Client: My target is a DUF503 domain-containing protein from Bacillota: MITAICNIEIYIYESNSLKDKRKVIKSLMNRIRERYNVSVSETDYNEKWNRAVISVAHVSNSRVLGEQIIDKVIDFIEKDGRVEITNTERMTY

My starting binder is this nanobody: QVQLQESGGGLVQAGGSLRLSCAASGNSDALLRAGWYRQAPGKEREFVAAISGSGKTKYADSVKGRFTISRDNAKNTVYLQMNSLKPEDTAVYYCASIGGDYWGQGTQVTVSS

Where do they meet?

Consultant: The site comprises target strand residues Tyr11, Arg51, Glu84, Ile85 and Thr86, and loop residues Tyr13, Glu14, Asn16, Trp49, Asn50, Gly81 and Val83. Numbering is sequential along each chain, with no antibody scheme. All structures and binding outcomes here are predictions, untested by experiment.

The binder's Arg33, in CDR1, forms a salt bridge with target Glu84 and rests against Thr86. Framework residues Tyr37 and Phe47 join Ala50 and Lys58 of CDR2 around target Tyr13. Binder Arg45 reaches target Asn16 and Trp49, while Ile98 in CDR3 lies against target Tyr11.

Client: Is the binder mutant with Ser52 to Ile and Ile98 to Phe worth pursuing?

Consultant: No, it is predicted to bind far worse, so the start remains the running best. Originally, Ser52 in CDR2 grazes target Glu84 and Ile98 meets target Tyr11. The mutant cannot be placed reliably, leaving no new contacts to show which substitution is responsible.

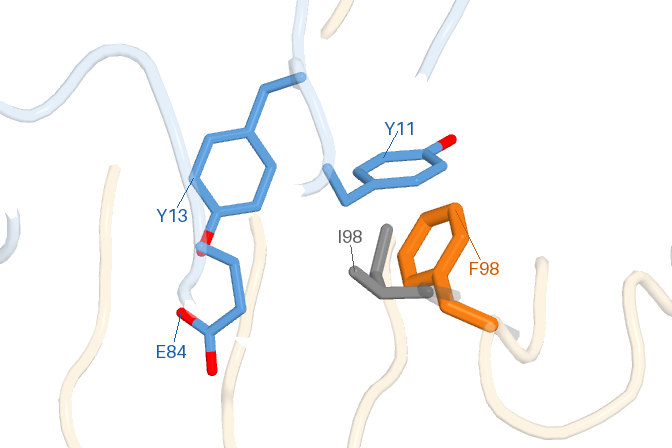
Ile98 to Phe, overlaid on the earlier pose near target Tyr11, Tyr13 and Glu84, with the old side chain gray, the new one orange and target residues blue. Dashes in these pictures mark polar contacts in a single prediction; the text follows the consensus of the predictions, so the two can differ.

Client: Do Ser28 to Thr, Ser52 to Phe and Gly53 to Lys make a weaker or stronger partner?

Consultant: Much weaker, by prediction. Ser28 in CDR1 has no lasting target contact, while Ser52 and Gly53 just brush target Glu84. No dependable pose emerges, but this part of CDR2 may lack room for large side chains.

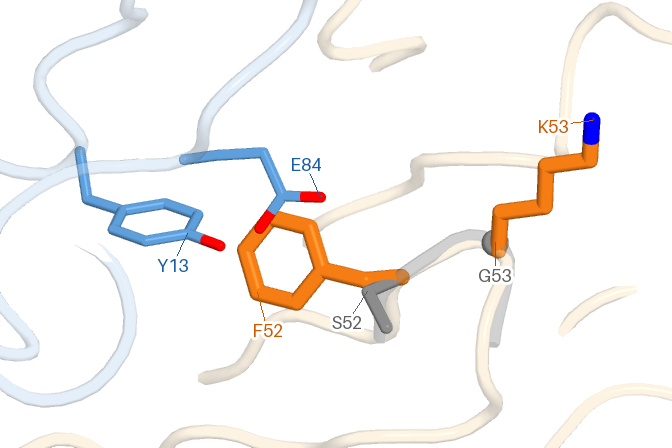
Ser52 to Phe and Gly53 to Lys, overlaid on the earlier pose near target Tyr13 and Glu84.

Client: Do Arg33 to Lys and Ser52 to Glu damage the interface?

Consultant: Yes, predicted binding suffers badly, and the mutant's placement is uncertain. Lysine keeps the positive charge but may not reproduce arginine's fit against target Glu84 and Thr86. Glutamate at binder position 52 could also repel that same Glu84.

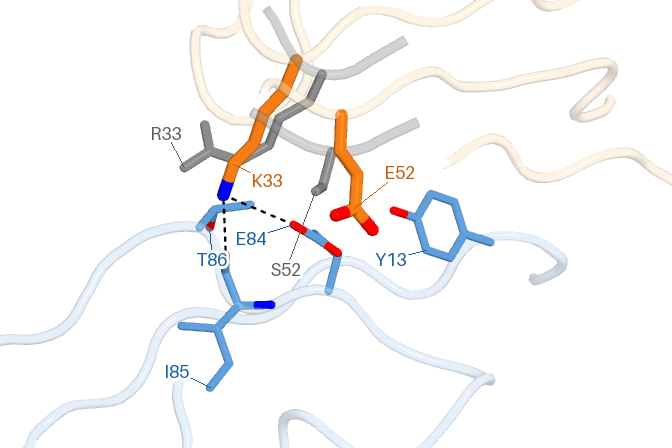
Arg33 to Lys and Ser52 to Glu, with target Tyr13, Glu84, Ile85 and Thr86.

Client: How does predicted affinity change with Ser54 to Gly and Ile98 to Phe?

Consultant: It rises sharply, making this the running best. Where isoleucine meets only target Tyr11, phenylalanine spans Tyr11, Tyr13 and Glu84, plausibly because a broad ring suits this tyrosine-lined surface. Binder Arg33 gains a hydrogen bond to the target's Ile85 backbone, Ser52 gains one to target Glu84, and Tyr37 settles against target Tyr13.

Position 54 in CDR2 has no persistent contact either way, though its contribution cannot be separated out. Since the first mutant also carries Phe98, suspicion there now falls on Ile52.

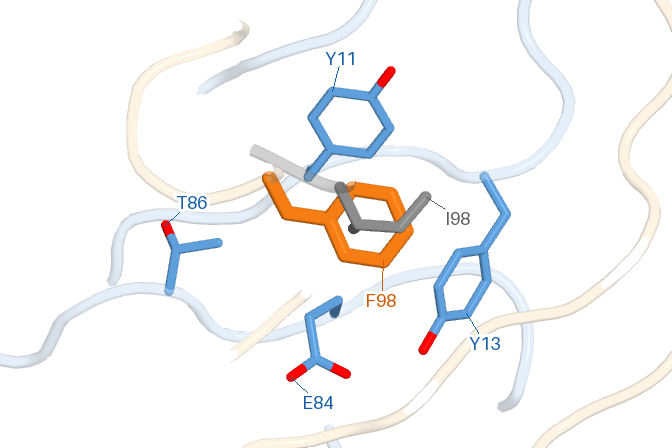
Ile98 to Phe, with target Tyr11, Tyr13, Glu84 and Thr86.

Client: Which direction does binding move with Arg33 to His, Ala50 to Leu and Gly99 to Gln?

Consultant: Upward in the predictions, and all three join the running best. His33 trades the salt bridge to target Glu84 for a hydrogen bond, still resting against Glu84 and Thr86. Leu50 offers target Tyr13 more hydrophobic surface than alanine does. Gln99 loses glycine's backbone hydrogen bond to target Arg51 and only skims Thr86.

Elsewhere, binder Asp101 gains packing and a hydrogen bond with target Tyr11, while Lys58 loses its packing against target Tyr13 and Arg45 its bond to the target's Ser15 backbone. No single substitution can be credited.

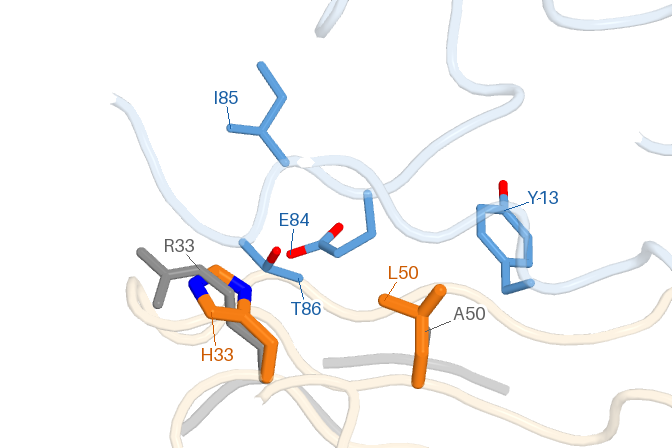
Arg33 to His and Ala50 to Leu, with target Tyr13, Glu84, Ile85 and Thr86.

Client: Is a mutant with His33 to Arg, Leu50 to Ala and Phe98 to Ile worth pursuing?

Consultant: No, these reversions give far worse computed binding. Arg33 recovers its salt bridge, and Ile98 touches target Tyr11 and Tyr13 while its backbone bonds to target Arg51. However, position 98 no longer reaches target Glu84, and binder Asp101 lets go of target Tyr11. The smaller side chains at 50 and 98 probably cover the tyrosines less fully.

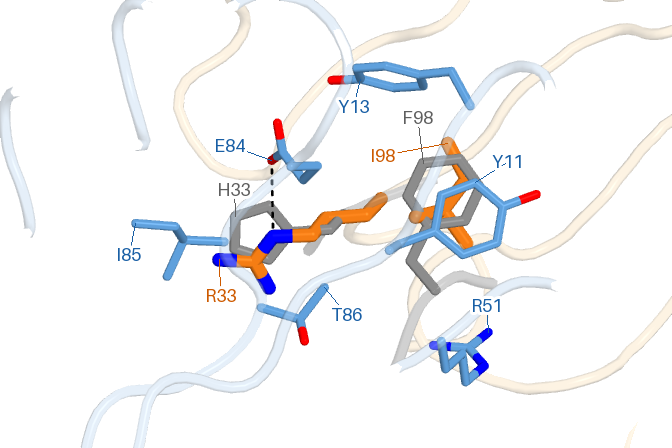
Phe98 to Ile and His33 to Arg, with target Tyr11, Tyr13, Arg51, Glu84 and Thr86.

Client: Is the binder weaker or stronger with His33 to Arg, Phe98 to Arg and Gly100 to Leu?

Consultant: Far weaker, the prediction suggests, with no trustworthy pose. Arg98 puts a flexible, charged side chain where a ring lies against the target tyrosines. Leu100 adds bulk where glycine in CDR3 grazes target Arg51. Either could disturb the fit, as could losing His33.

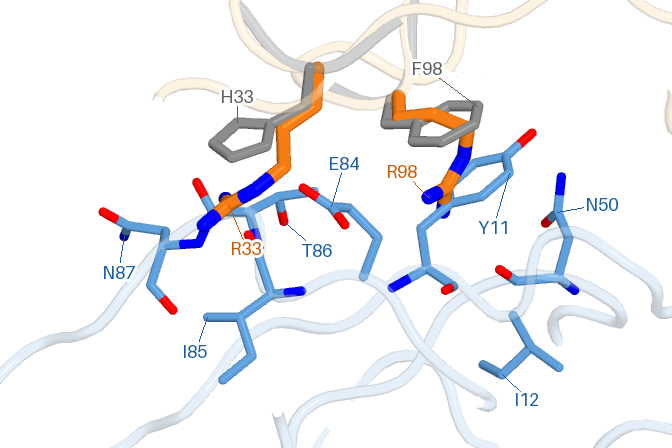
Phe98 to Arg and His33 to Arg, overlaid on the earlier pose near target Tyr11, Asn50, Glu84 and Thr86.

Client: Can you tell me whether Ser52 to Gly with Gly53 to Ser harms the interface?

Consultant: It is predicted to benefit binding, and the pair enters the running best. Gly52 gives up serine's hydrogen bond to target Glu84, keeping only a glancing contact, and Ser53 loses glycine's light touch on that residue. These contacts do not explain the gain. Moving the glycine may let CDR2 adopt a more comfortable backbone shape.

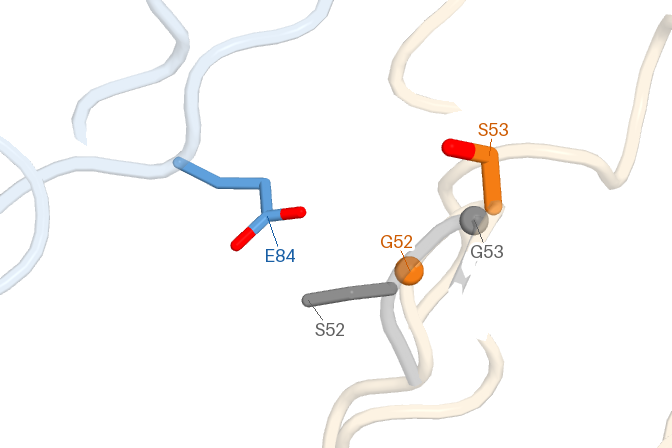
Ser52 to Gly and Gly53 to Ser, with target Glu84.

Client: What happens to predicted affinity with Leu50 to Asn and Phe98 to Leu?

Consultant: It falls steeply. The binder's new Asn50 stays against target Tyr13 and hydrogen-bonds to it and Glu84, but Leu98 retains only target Tyr11. Binder Tyr37 shifts from target Tyr13 to Tyr11, and His33 loses its bond to the target's Ile85 backbone. Added hydrogen bonds apparently cannot make up for these losses.

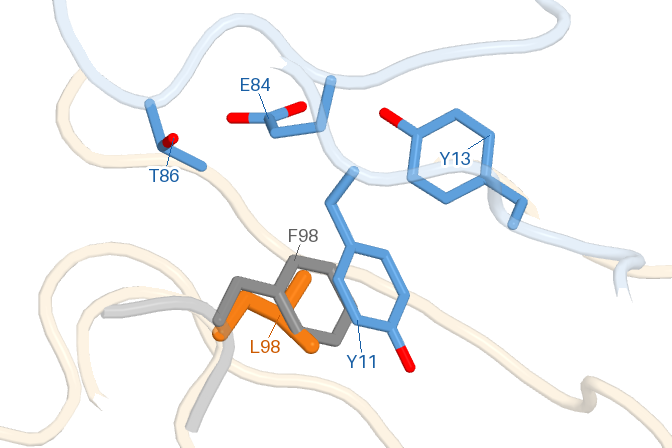
Phe98 to Leu, with target Tyr11, Tyr13, Glu84 and Thr86.

Client: Which way does binding go with His33 to Glu, Leu50 to Ile and Phe98 to Pro?

Consultant: Sharply downward, as modelled, and no clear arrangement emerges. Glu33 would bring negative charge to where histidine bonds with acidic target Glu84. Pro98 removes the ring spanning the target tyrosines and constrains CDR3, while Ile50 changes the shape presented to target Tyr13.

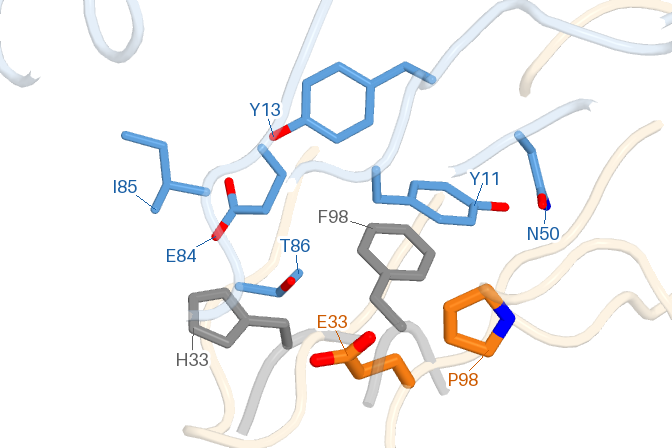
Phe98 to Pro and His33 to Glu, with target Tyr11, Tyr13, Glu84, Ile85 and Thr86.

Client: Should I pursue Leu50 to Ser, Lys58 to Val and Phe98 to Val?

Consultant: No, expected binding is far worse. In the running best, Leu50 and Phe98 both press against target Tyr13, while Lys58 only skirts the site. The mutant's pose is unresolved, but shrinking positions 50 and 98 together probably removes useful hydrophobic contact.

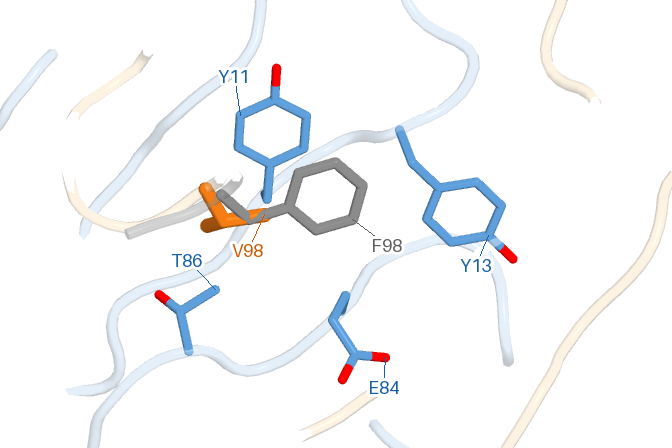
Phe98 to Val, overlaid on the earlier pose near target Tyr11, Tyr13, Glu84 and Thr86.

Client: Do Leu50 to Val and Phe98 to Tyr give a weaker or stronger partner?

Consultant: A much weaker one in the predictions, without a reliable placement. Valine is shorter than leucine and may fit target Tyr13 less well. Tyrosine keeps the ring at 98, but its hydroxyl needs space and a hydrogen-bonding partner, which this spot may not offer.

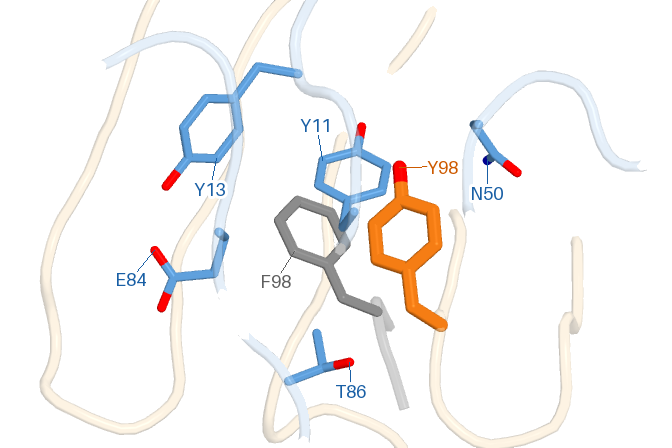
Phe98 to Tyr, with target Tyr11, Tyr13, Asn50, Glu84 and Thr86.

Client: Would Phe98 to Trp and Gly100 to His damage the interface?

Consultant: Yes, modelled binding suffers greatly. Both enlarge CDR3, one against target Tyr11, Tyr13 and Glu84, the other beside target Arg51. Crowding is plausible, though there is no credible pose to confirm it.

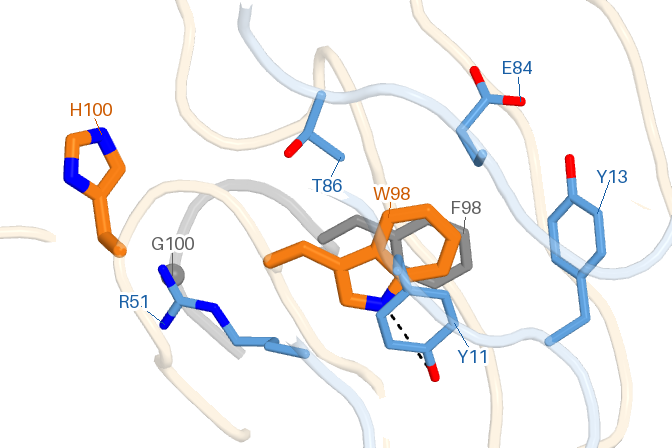
Phe98 to Trp and Gly100 to His, with target Tyr11, Tyr13, Arg51, Glu84 and Thr86.

Client: Describe the change in predicted affinity from Leu50 to Ile and Gly100 to Val.

Consultant: It drops a long way, and the pose becomes uncertain even with Phe98 retained. Both new side chains branch next to the backbone. That could spoil the fit of position 50 against target Tyr13, or deny CDR3 a bend that glycine allows near target Arg51.

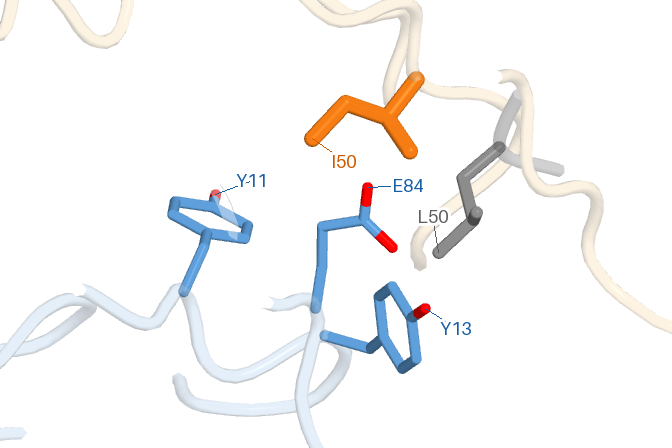
Leu50 to Ile, with target Tyr11, Tyr13 and Glu84.

Client: Where does binding move with His33 to Asp, Gly100 to Phe and Asp101 to Ser?

Consultant: Far downward, by prediction. In the running best, Asp101 hydrogen-bonds to target Tyr11 and Asn50 and lies against Tyr11 and Arg51. A shorter, neutral serine may not sustain that. Asp33 could repel target Glu84, and Phe100 could crowd the loop, but without a settled pose these remain inferences.

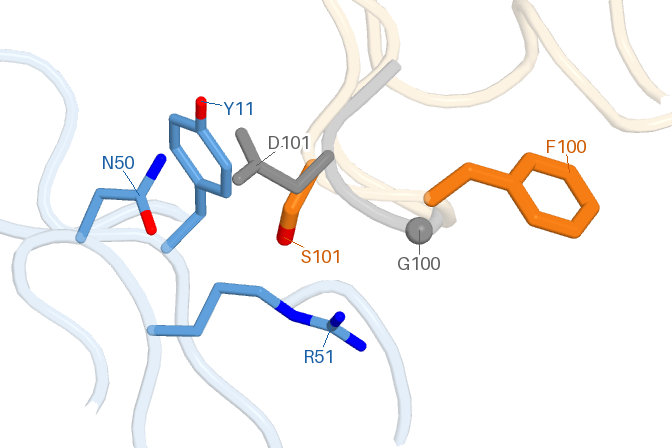
Asp101 to Ser and Gly100 to Phe, overlaid on the earlier pose near target Tyr11, Asn50 and Arg51.

Client: Is Phe98 to Tyr with Asp101 to Glu worth taking forward?

Consultant: No, it is predicted to bind much worse, and its contacts cannot be assigned. Both original residues touch target Tyr11. The substitutions preserve aromatic character and charge, which suggests that exact size and shape matter here.

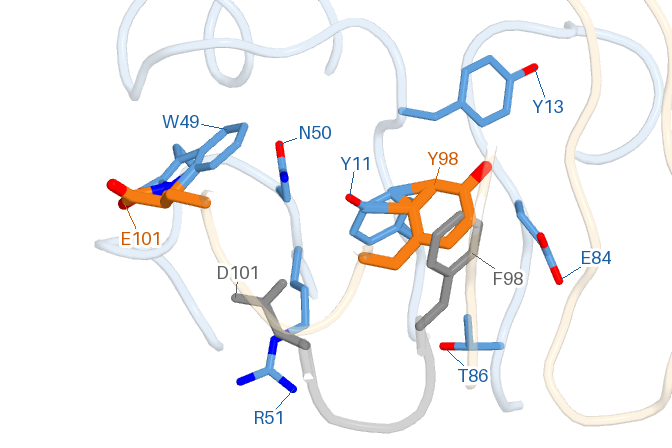
Phe98 to Tyr and Asp101 to Glu, with target Tyr11, Tyr13, Trp49, Asn50, Arg51 and Glu84.

Client: Is the mutant with Phe98 to Asn and Gly100 to Asn a weaker or stronger partner?

Consultant: Far weaker, as computed, with no convincing bound arrangement. A small polar amide is unlikely to replace the ring against the target tyrosines, and Asn100 adds a side chain near target Arg51 where the running best has none.

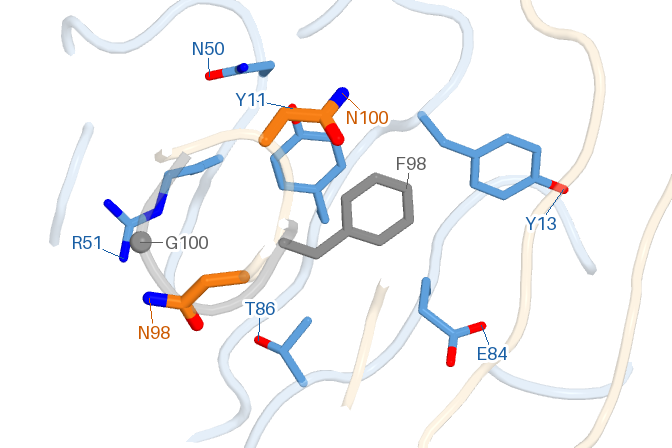
Phe98 to Asn and Gly100 to Asn, overlaid on the earlier pose near target Tyr11, Tyr13, Arg51 and Glu84.

Client: Which design is best overall?

Consultant: The one carrying Arg33 to His, Ala50 to Leu, Ser52 to Gly, Gly53 to Ser, Ser54 to Gly, Ile98 to Phe and Gly99 to Gln: QVQLQESGGGLVQAGGSLRLSCAASGNSDALLHAGWYRQAPGKEREFVALIGSGGKTKYADSVKGRFTISRDNAKNTVYLQMNSLKPEDTAVYYCASFQGDYWGQGTQVTVSS

Its predicted binding is far better than the start's, and its interface is modelled with confidence.

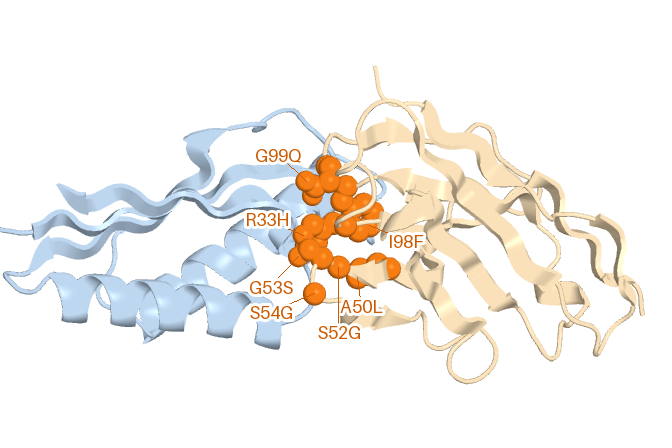
The whole final complex, with the target pale blue, the binder pale orange and side chains that differ from the start as orange spheres.

Client: So what does this target want from a binder?

Consultant: The predictions favor close hydrophobic coverage of target Tyr11 and Tyr13. Binder Phe98 spans both, while Leu50, Phe47 and Tyr37 surround Tyr13. Polar contacts flank that patch: binder His33 bonds to target Glu84 and the Ile85 backbone, and binder Asp101 to target Tyr11 and Asn50. From the framework, the Arg45 backbone bonds to target Asn16, and Trp103 rests on target Trp49.

They also favor a small residue at binder position 52 and glycine at 100. They disfavor mutants with bulk at those positions, acids at 33 or 52 near target Glu84, polar or beta-branched residues at 50, or replacements for Phe98 or Asp101, even similar ones. Every mutant combines substitutions, so these preferences are inferred from patterns across them.